Scientist: What is the target, and where does the binder sit on it?

Colleague: It is a DUF4388 domain-containing protein from Gemmatimonadota, and the sequence may cover just one domain. The site is a patch of strands and adjoining loops, with exposed leucines among polar and charged side chains.

Scientist: The target sequence is MPQPYISDSANLYRIETTRKAVILTMLGGEELRGNVFIHFSSYRPFELEDVSELLNADTPFFPLELENSEVILVSKERVAEAAADRGGDTSDQPPREEQTPTALLQVVLVGGEVRLGSIRLDAPPARARVLDYLNALTSRFLTLYTSNDARLINRSLIDRVRPLD

The starting design, a 78-residue minibinder, is SEEEEEDAELLGMSAEELAAAIERFIETEAVKTNPNLSSALRDIAELLRKDDSVKDDARWAFRELRRKVEREIERRRQ

How do the two meet?

Colleague: Through the binder's fourth and fifth helices. On the fourth, A40 rests against target L164, D43 forms a salt bridge with R162, and L47 lies on V114 and L116. On the fifth, D57, W60, A61, L65 and K68 face the target around L104, T146 and D165. All the structures and effects here are computed, with outcomes judged at the predicted interface, and none is measured. Each mutant is compared with the reference, the best design up to that point.

Scientist: What does A40V do?

Colleague: It underperforms in silico. The alanine on the binder's fourth helix sits against target L164, but with valine the binder cannot be placed reliably. Valine branches close to the backbone, so it may be too bulky here, though that is only an inference.

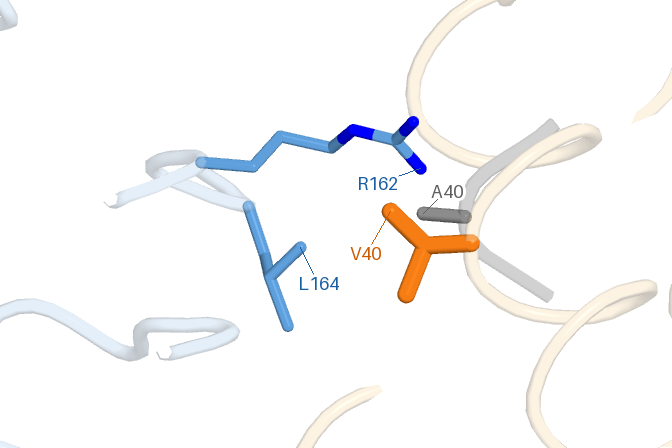
Close-up of binder mutation A40V near target R162 and L164, with the old side chain gray, the new one orange and target residues blue. Only one of the repeated predictions is pictured each time, with dashes for its possible hydrogen bonds; the description keeps to bonds found in a majority of the models.

Scientist: And L65A, on the fifth helix?

Colleague: Predicted binding is weaker. The binder's leucine reaches target L104 and L164, making a small hydrophobic cluster. Alanine is probably too short to fill that space, and the mutant has no dependable docked position.

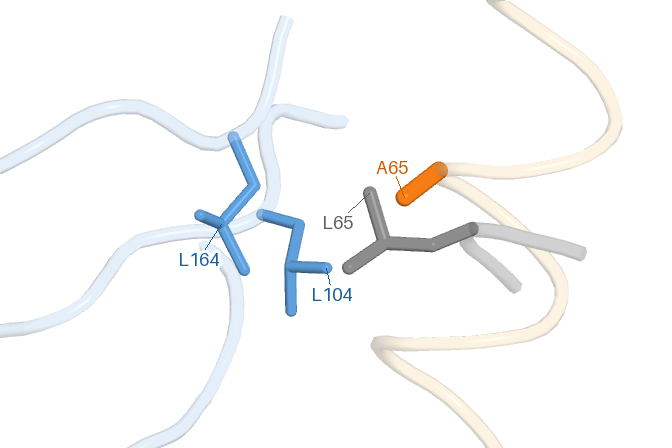
Binder mutation L65A, shown with target L104 and L164.

Scientist: How does D57T fare?

Colleague: It comes out behind in the prediction. The aspartate on the fifth helix touches T146 in a target loop, and with threonine the binding arrangement becomes uncertain. Threonine removes the negative charge and is less comfortable in a helix, and either could matter.

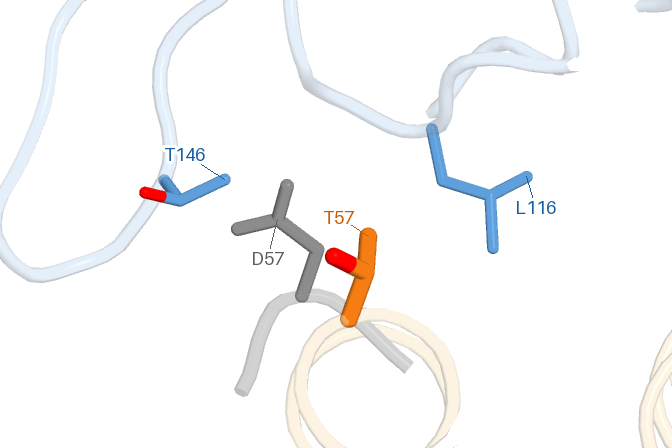
Binder mutation D57T, shown with target L116 and T146.

Scientist: What about A40D?

Colleague: That is predicted to impair binding. The alanine's contact with target L164 gives way to a complex too uncertain to interpret. A carboxylate is costly to bury beside a leucine, and like valine, aspartate may simply be too large.

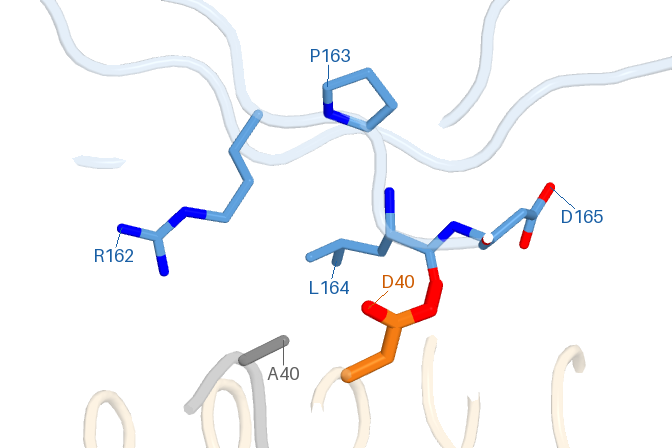
Binder mutation A40D, shown with target R162, P163, L164 and D165.

Scientist: What happens with E64D?

Colleague: The mutant underperforms in silico, and its placement on the target is unreliable. E64, on the binder's fifth helix, only grazes target L104, so the contacts don't explain this. Aspartate keeps the charge but favors helices less, which might contribute.

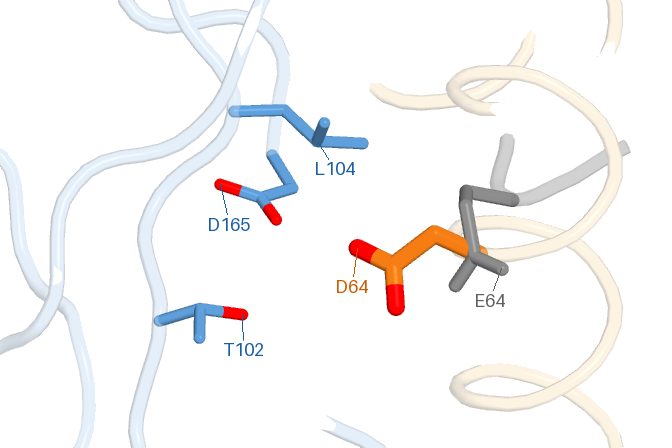
Binder mutation E64D, shown with target T102, L104 and D165.

Scientist: And A61S?

Colleague: It comes out behind in the prediction. The binder's alanine touches target L104, whereas the serine touches L116, and binder E64 settles against L104. With leucines on either side, the hydroxyl probably lacks a partner to make up for the water it loses.

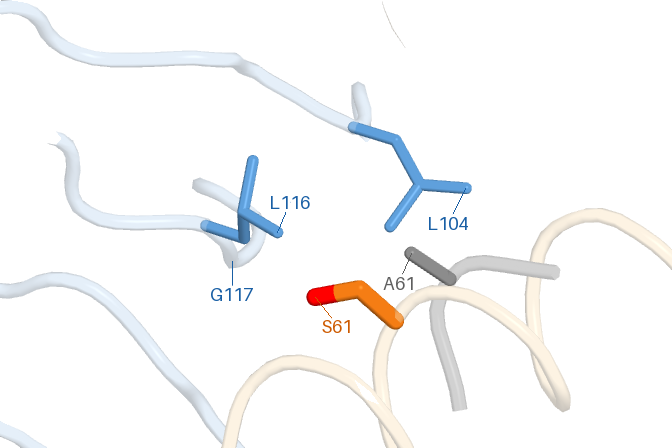
Binder mutation A61S, shown with target L104, L116 and G117.

Scientist: Back on the fourth helix, what does D43N do?

Colleague: Predicted binding is about the same. The neutral amide gives up the salt bridge to target R162 and only brushes that arginine and Q106. Binder A61 also loses its contact with L104. The charge pair seems to contribute little overall.

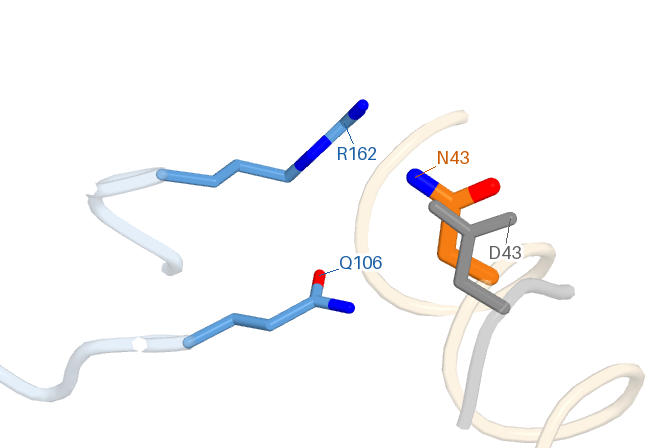
Binder mutation D43N, shown with target Q106 and R162.

Scientist: And D43E?

Colleague: It comes out level in the prediction. The longer acid keeps the salt bridge with target R162, and binder D57 gains a hydrogen bond to the backbone of target S147, with no net benefit.

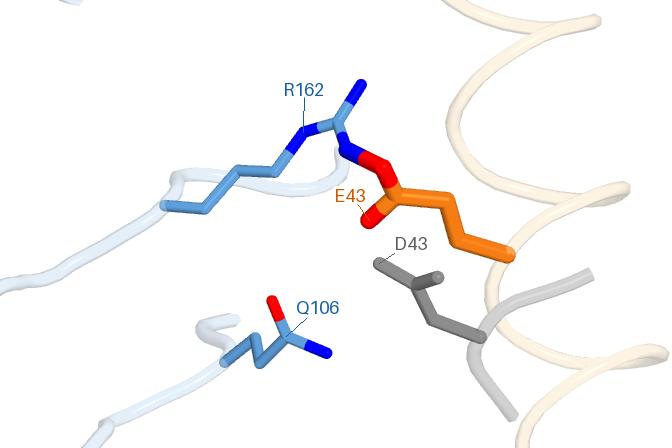
Binder mutation D43E, shown with target Q106 and R162.

Scientist: What about D43T?

Colleague: It performs much like the reference in silico. Threonine replaces the salt bridge with a hydrogen bond to target R162, while binder D57 pairs with target R151. Position 43 appears to accept varied polar side chains, perhaps because arginine is flexible enough to adjust. The starting design remains the reference.

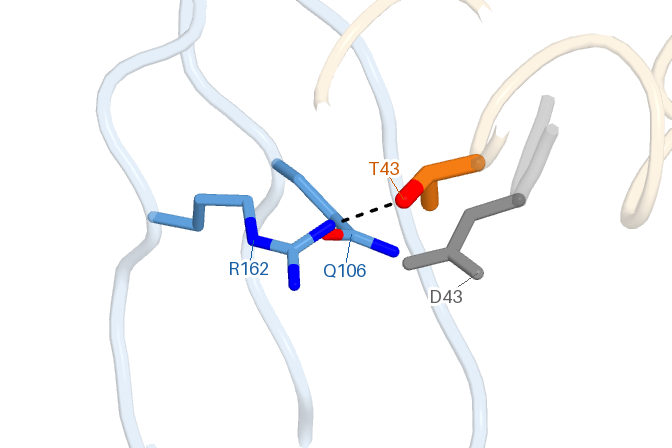
Binder mutation D43T, shown with target Q106 and R162.

Scientist: How does I44A turn out?

Colleague: Predicted binding is far weaker, and no trustworthy complex emerges. In the starting design, this fourth-helix isoleucine has no consistent contact with the target, so lost contacts don't account for the result. Its bulk may support the binder's own fold or the side chains around it.

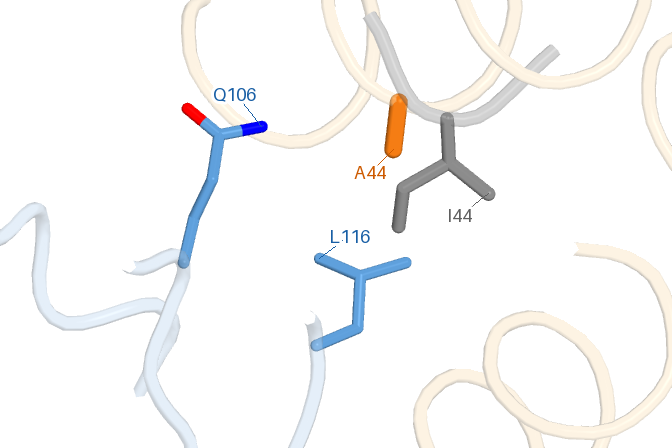
Binder mutation I44A, shown with target Q106 and L116.

Scientist: What does W60Y do?

Colleague: It outperforms the starting design in silico. Tryptophan on the fifth helix lies against target L104, G117, T146 and S147. Tyrosine keeps those contacts, reaches S118 and Y145 too, and hydrogen-bonds to S118. Binder D57 also gains a salt bridge with target R151. A ring tipped with a hydroxyl seems well matched to a surface that is partly hydrophobic and partly polar. This mutant becomes the reference.

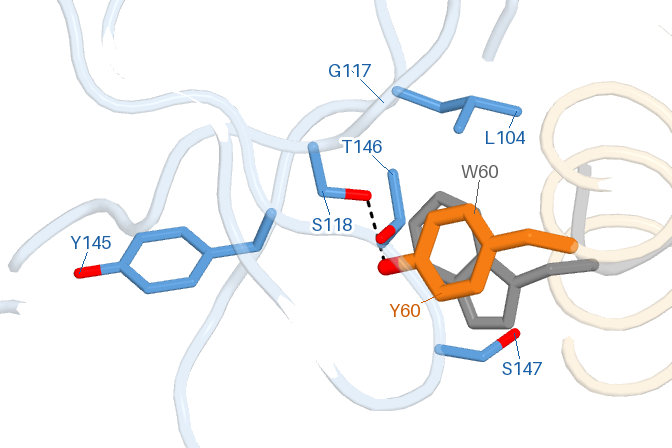
Binder mutation W60Y, shown with target L104, G117, S118, Y145, T146 and S147.

Scientist: On that background, what about K68Y?

Colleague: It is predicted to impair binding. In the reference, this fifth-helix lysine both touches target D165 and forms a salt bridge with it. Tyrosine still touches D165 but cannot pair with its charge, which is the likely cost.

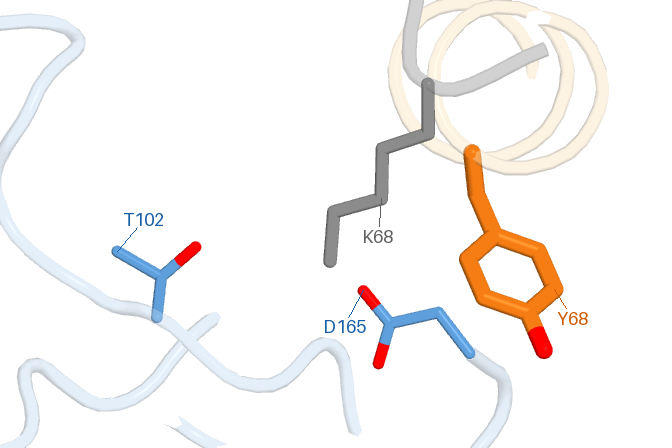
Binder mutation K68Y, shown with target T102 and D165.

Scientist: And I44M?

Colleague: It comes out behind in the prediction. In the current reference, the binder's isoleucine does rest against target L164, whereas methionine only skims L116 and L164. New contacts from binder D57 to target T146 and binder E64 to target L104 don't compensate. Taken with the alanine result, this suggests that isoleucine's compact, branched bulk matters beyond its hydrophobicity.

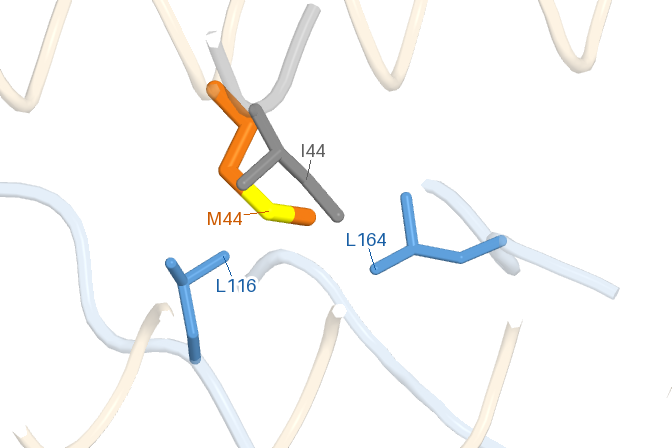
Binder mutation I44M, shown with target L116 and L164.

Scientist: What happens with Y60T?

Colleague: The mutant underperforms by a wide margin in silico. Of the binder tyrosine's broad contact, from target L104 across to the loop, threonine retains only S147. The hydrogen bond to S118 disappears and the binder shifts on the target. A hydroxyl apparently does little without the ring to span the surface and carry it into place.

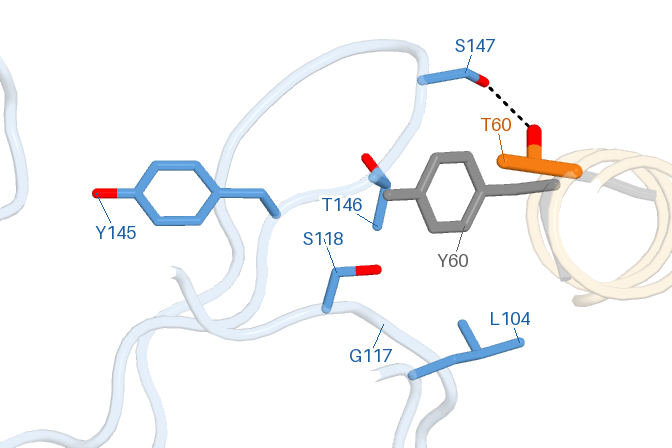
Binder mutation Y60T, shown with target L104, G117, S118, Y145, T146 and S147.

Scientist: How about D57E?

Colleague: Predicted binding is stronger. The binder's aspartate now touches target L116 and forms a salt bridge with R151. Glutamate keeps both and also lies against R115. Its extra methylene plausibly lets it run along the strand while still reaching the arginine, and the short, neutral threonine offered neither that length nor that charge. D57E joins W60Y in the reference.

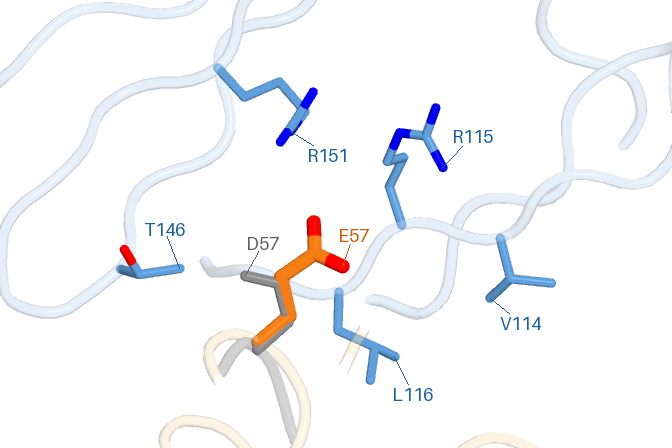
Binder mutation D57E, shown with target V114, R115, L116, T146 and R151.

Scientist: And A40S?

Colleague: It is predicted to improve binding. In this reference, the binder's alanine makes only glancing contact with target R162 and L164. Serine sits against L164 and hydrogen-bonds to its backbone, and binder E57 gains a hydrogen bond to the backbone of target L116. Serine seems small enough to fit where valine and aspartate may not, although those were tried on the starting design. Unlike the serine at binder position 61, it also finds a partner for its hydroxyl. A40S is carried forward.

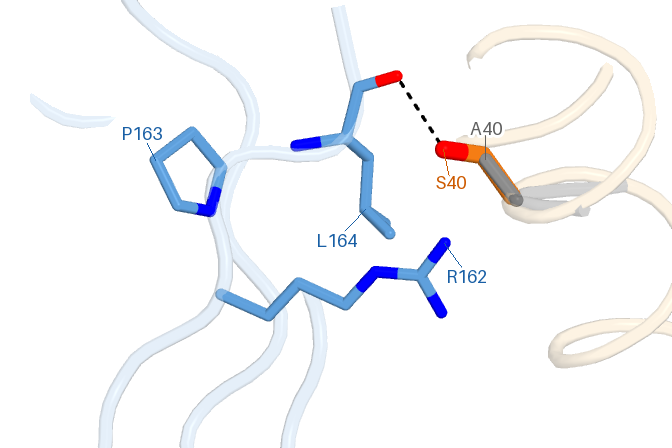
Binder mutation A40S, shown with target R162, P163 and L164.

Scientist: With E57 and S40 in place, what does Y60T do?

Colleague: It comes out far behind in the prediction. Threonine touches target T146 and S147, but loses L104, G117 and S118, including the hydrogen bond. Binder I44 also leaves target L164, and binder E57 loses its bond to the L116 backbone. The ring seems to help seat the rest of the interface, so Y60 stays.

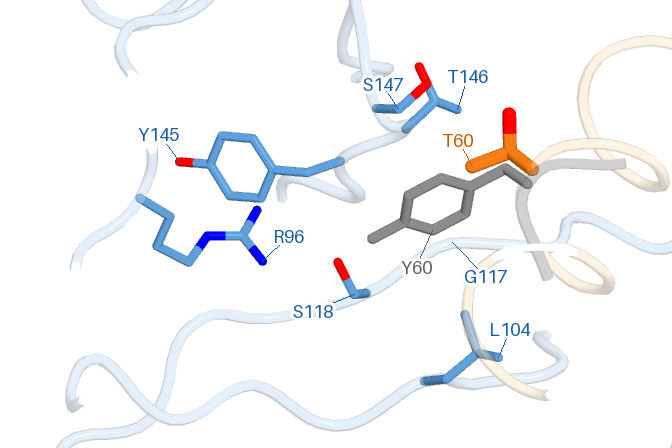
Binder mutation Y60T, shown with target R96, L104, G117, S118, Y145, T146 and S147.

Scientist: Which design is best overall?

Colleague: The one combining W60Y, D57E and A40S. It far outperforms the starting design in silico, and its interface is predicted with confidence.

Its sequence is SEEEEEDAELLGMSAEELAAAIERFIETEAVKTNPNLSSSLRDIAELLRKDDSVKDEARYAFRELRRKVEREIERRRQ

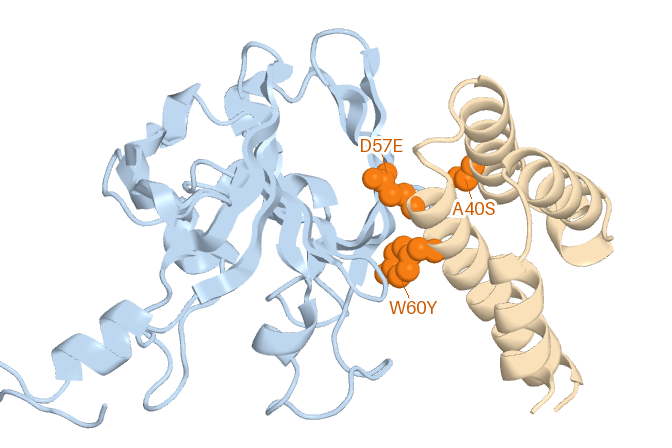
The whole final complex, with the target pale blue, the binder pale orange and the side chains that differ from the start as orange spheres.

Scientist: So what does this target want from a binder?

Colleague: The predictions favor hydrophobic cover for its exposed leucines, surrounded by well-placed polar groups. On the binder, that means tyrosine at 60 to span target L104 and the nearby loop and bond to S118, glutamate at 57 to reach R151 and the L116 backbone, and serine at 40 to meet the L164 backbone. They also favor keeping binder I44 against target L116 and L164, A61 and L65 against L104, and K68 paired with D165.

Binder position 43 tolerates each polar residue tried opposite target R162. Binder L47 covers target V114 and L116, S39 hydrogen-bonds to R162, and D51 sits near the like charge of E113, but none of those is varied, so their importance is unknown.

In the binder, the predictions argue against valine or aspartate at 40, threonine at 57, serine at 61, aspartate at 64, alanine at 65, methionine at 44 and tyrosine at 68. The largest predicted losses come from cutting I44 down to alanine and from trading the ring at 60 for threonine.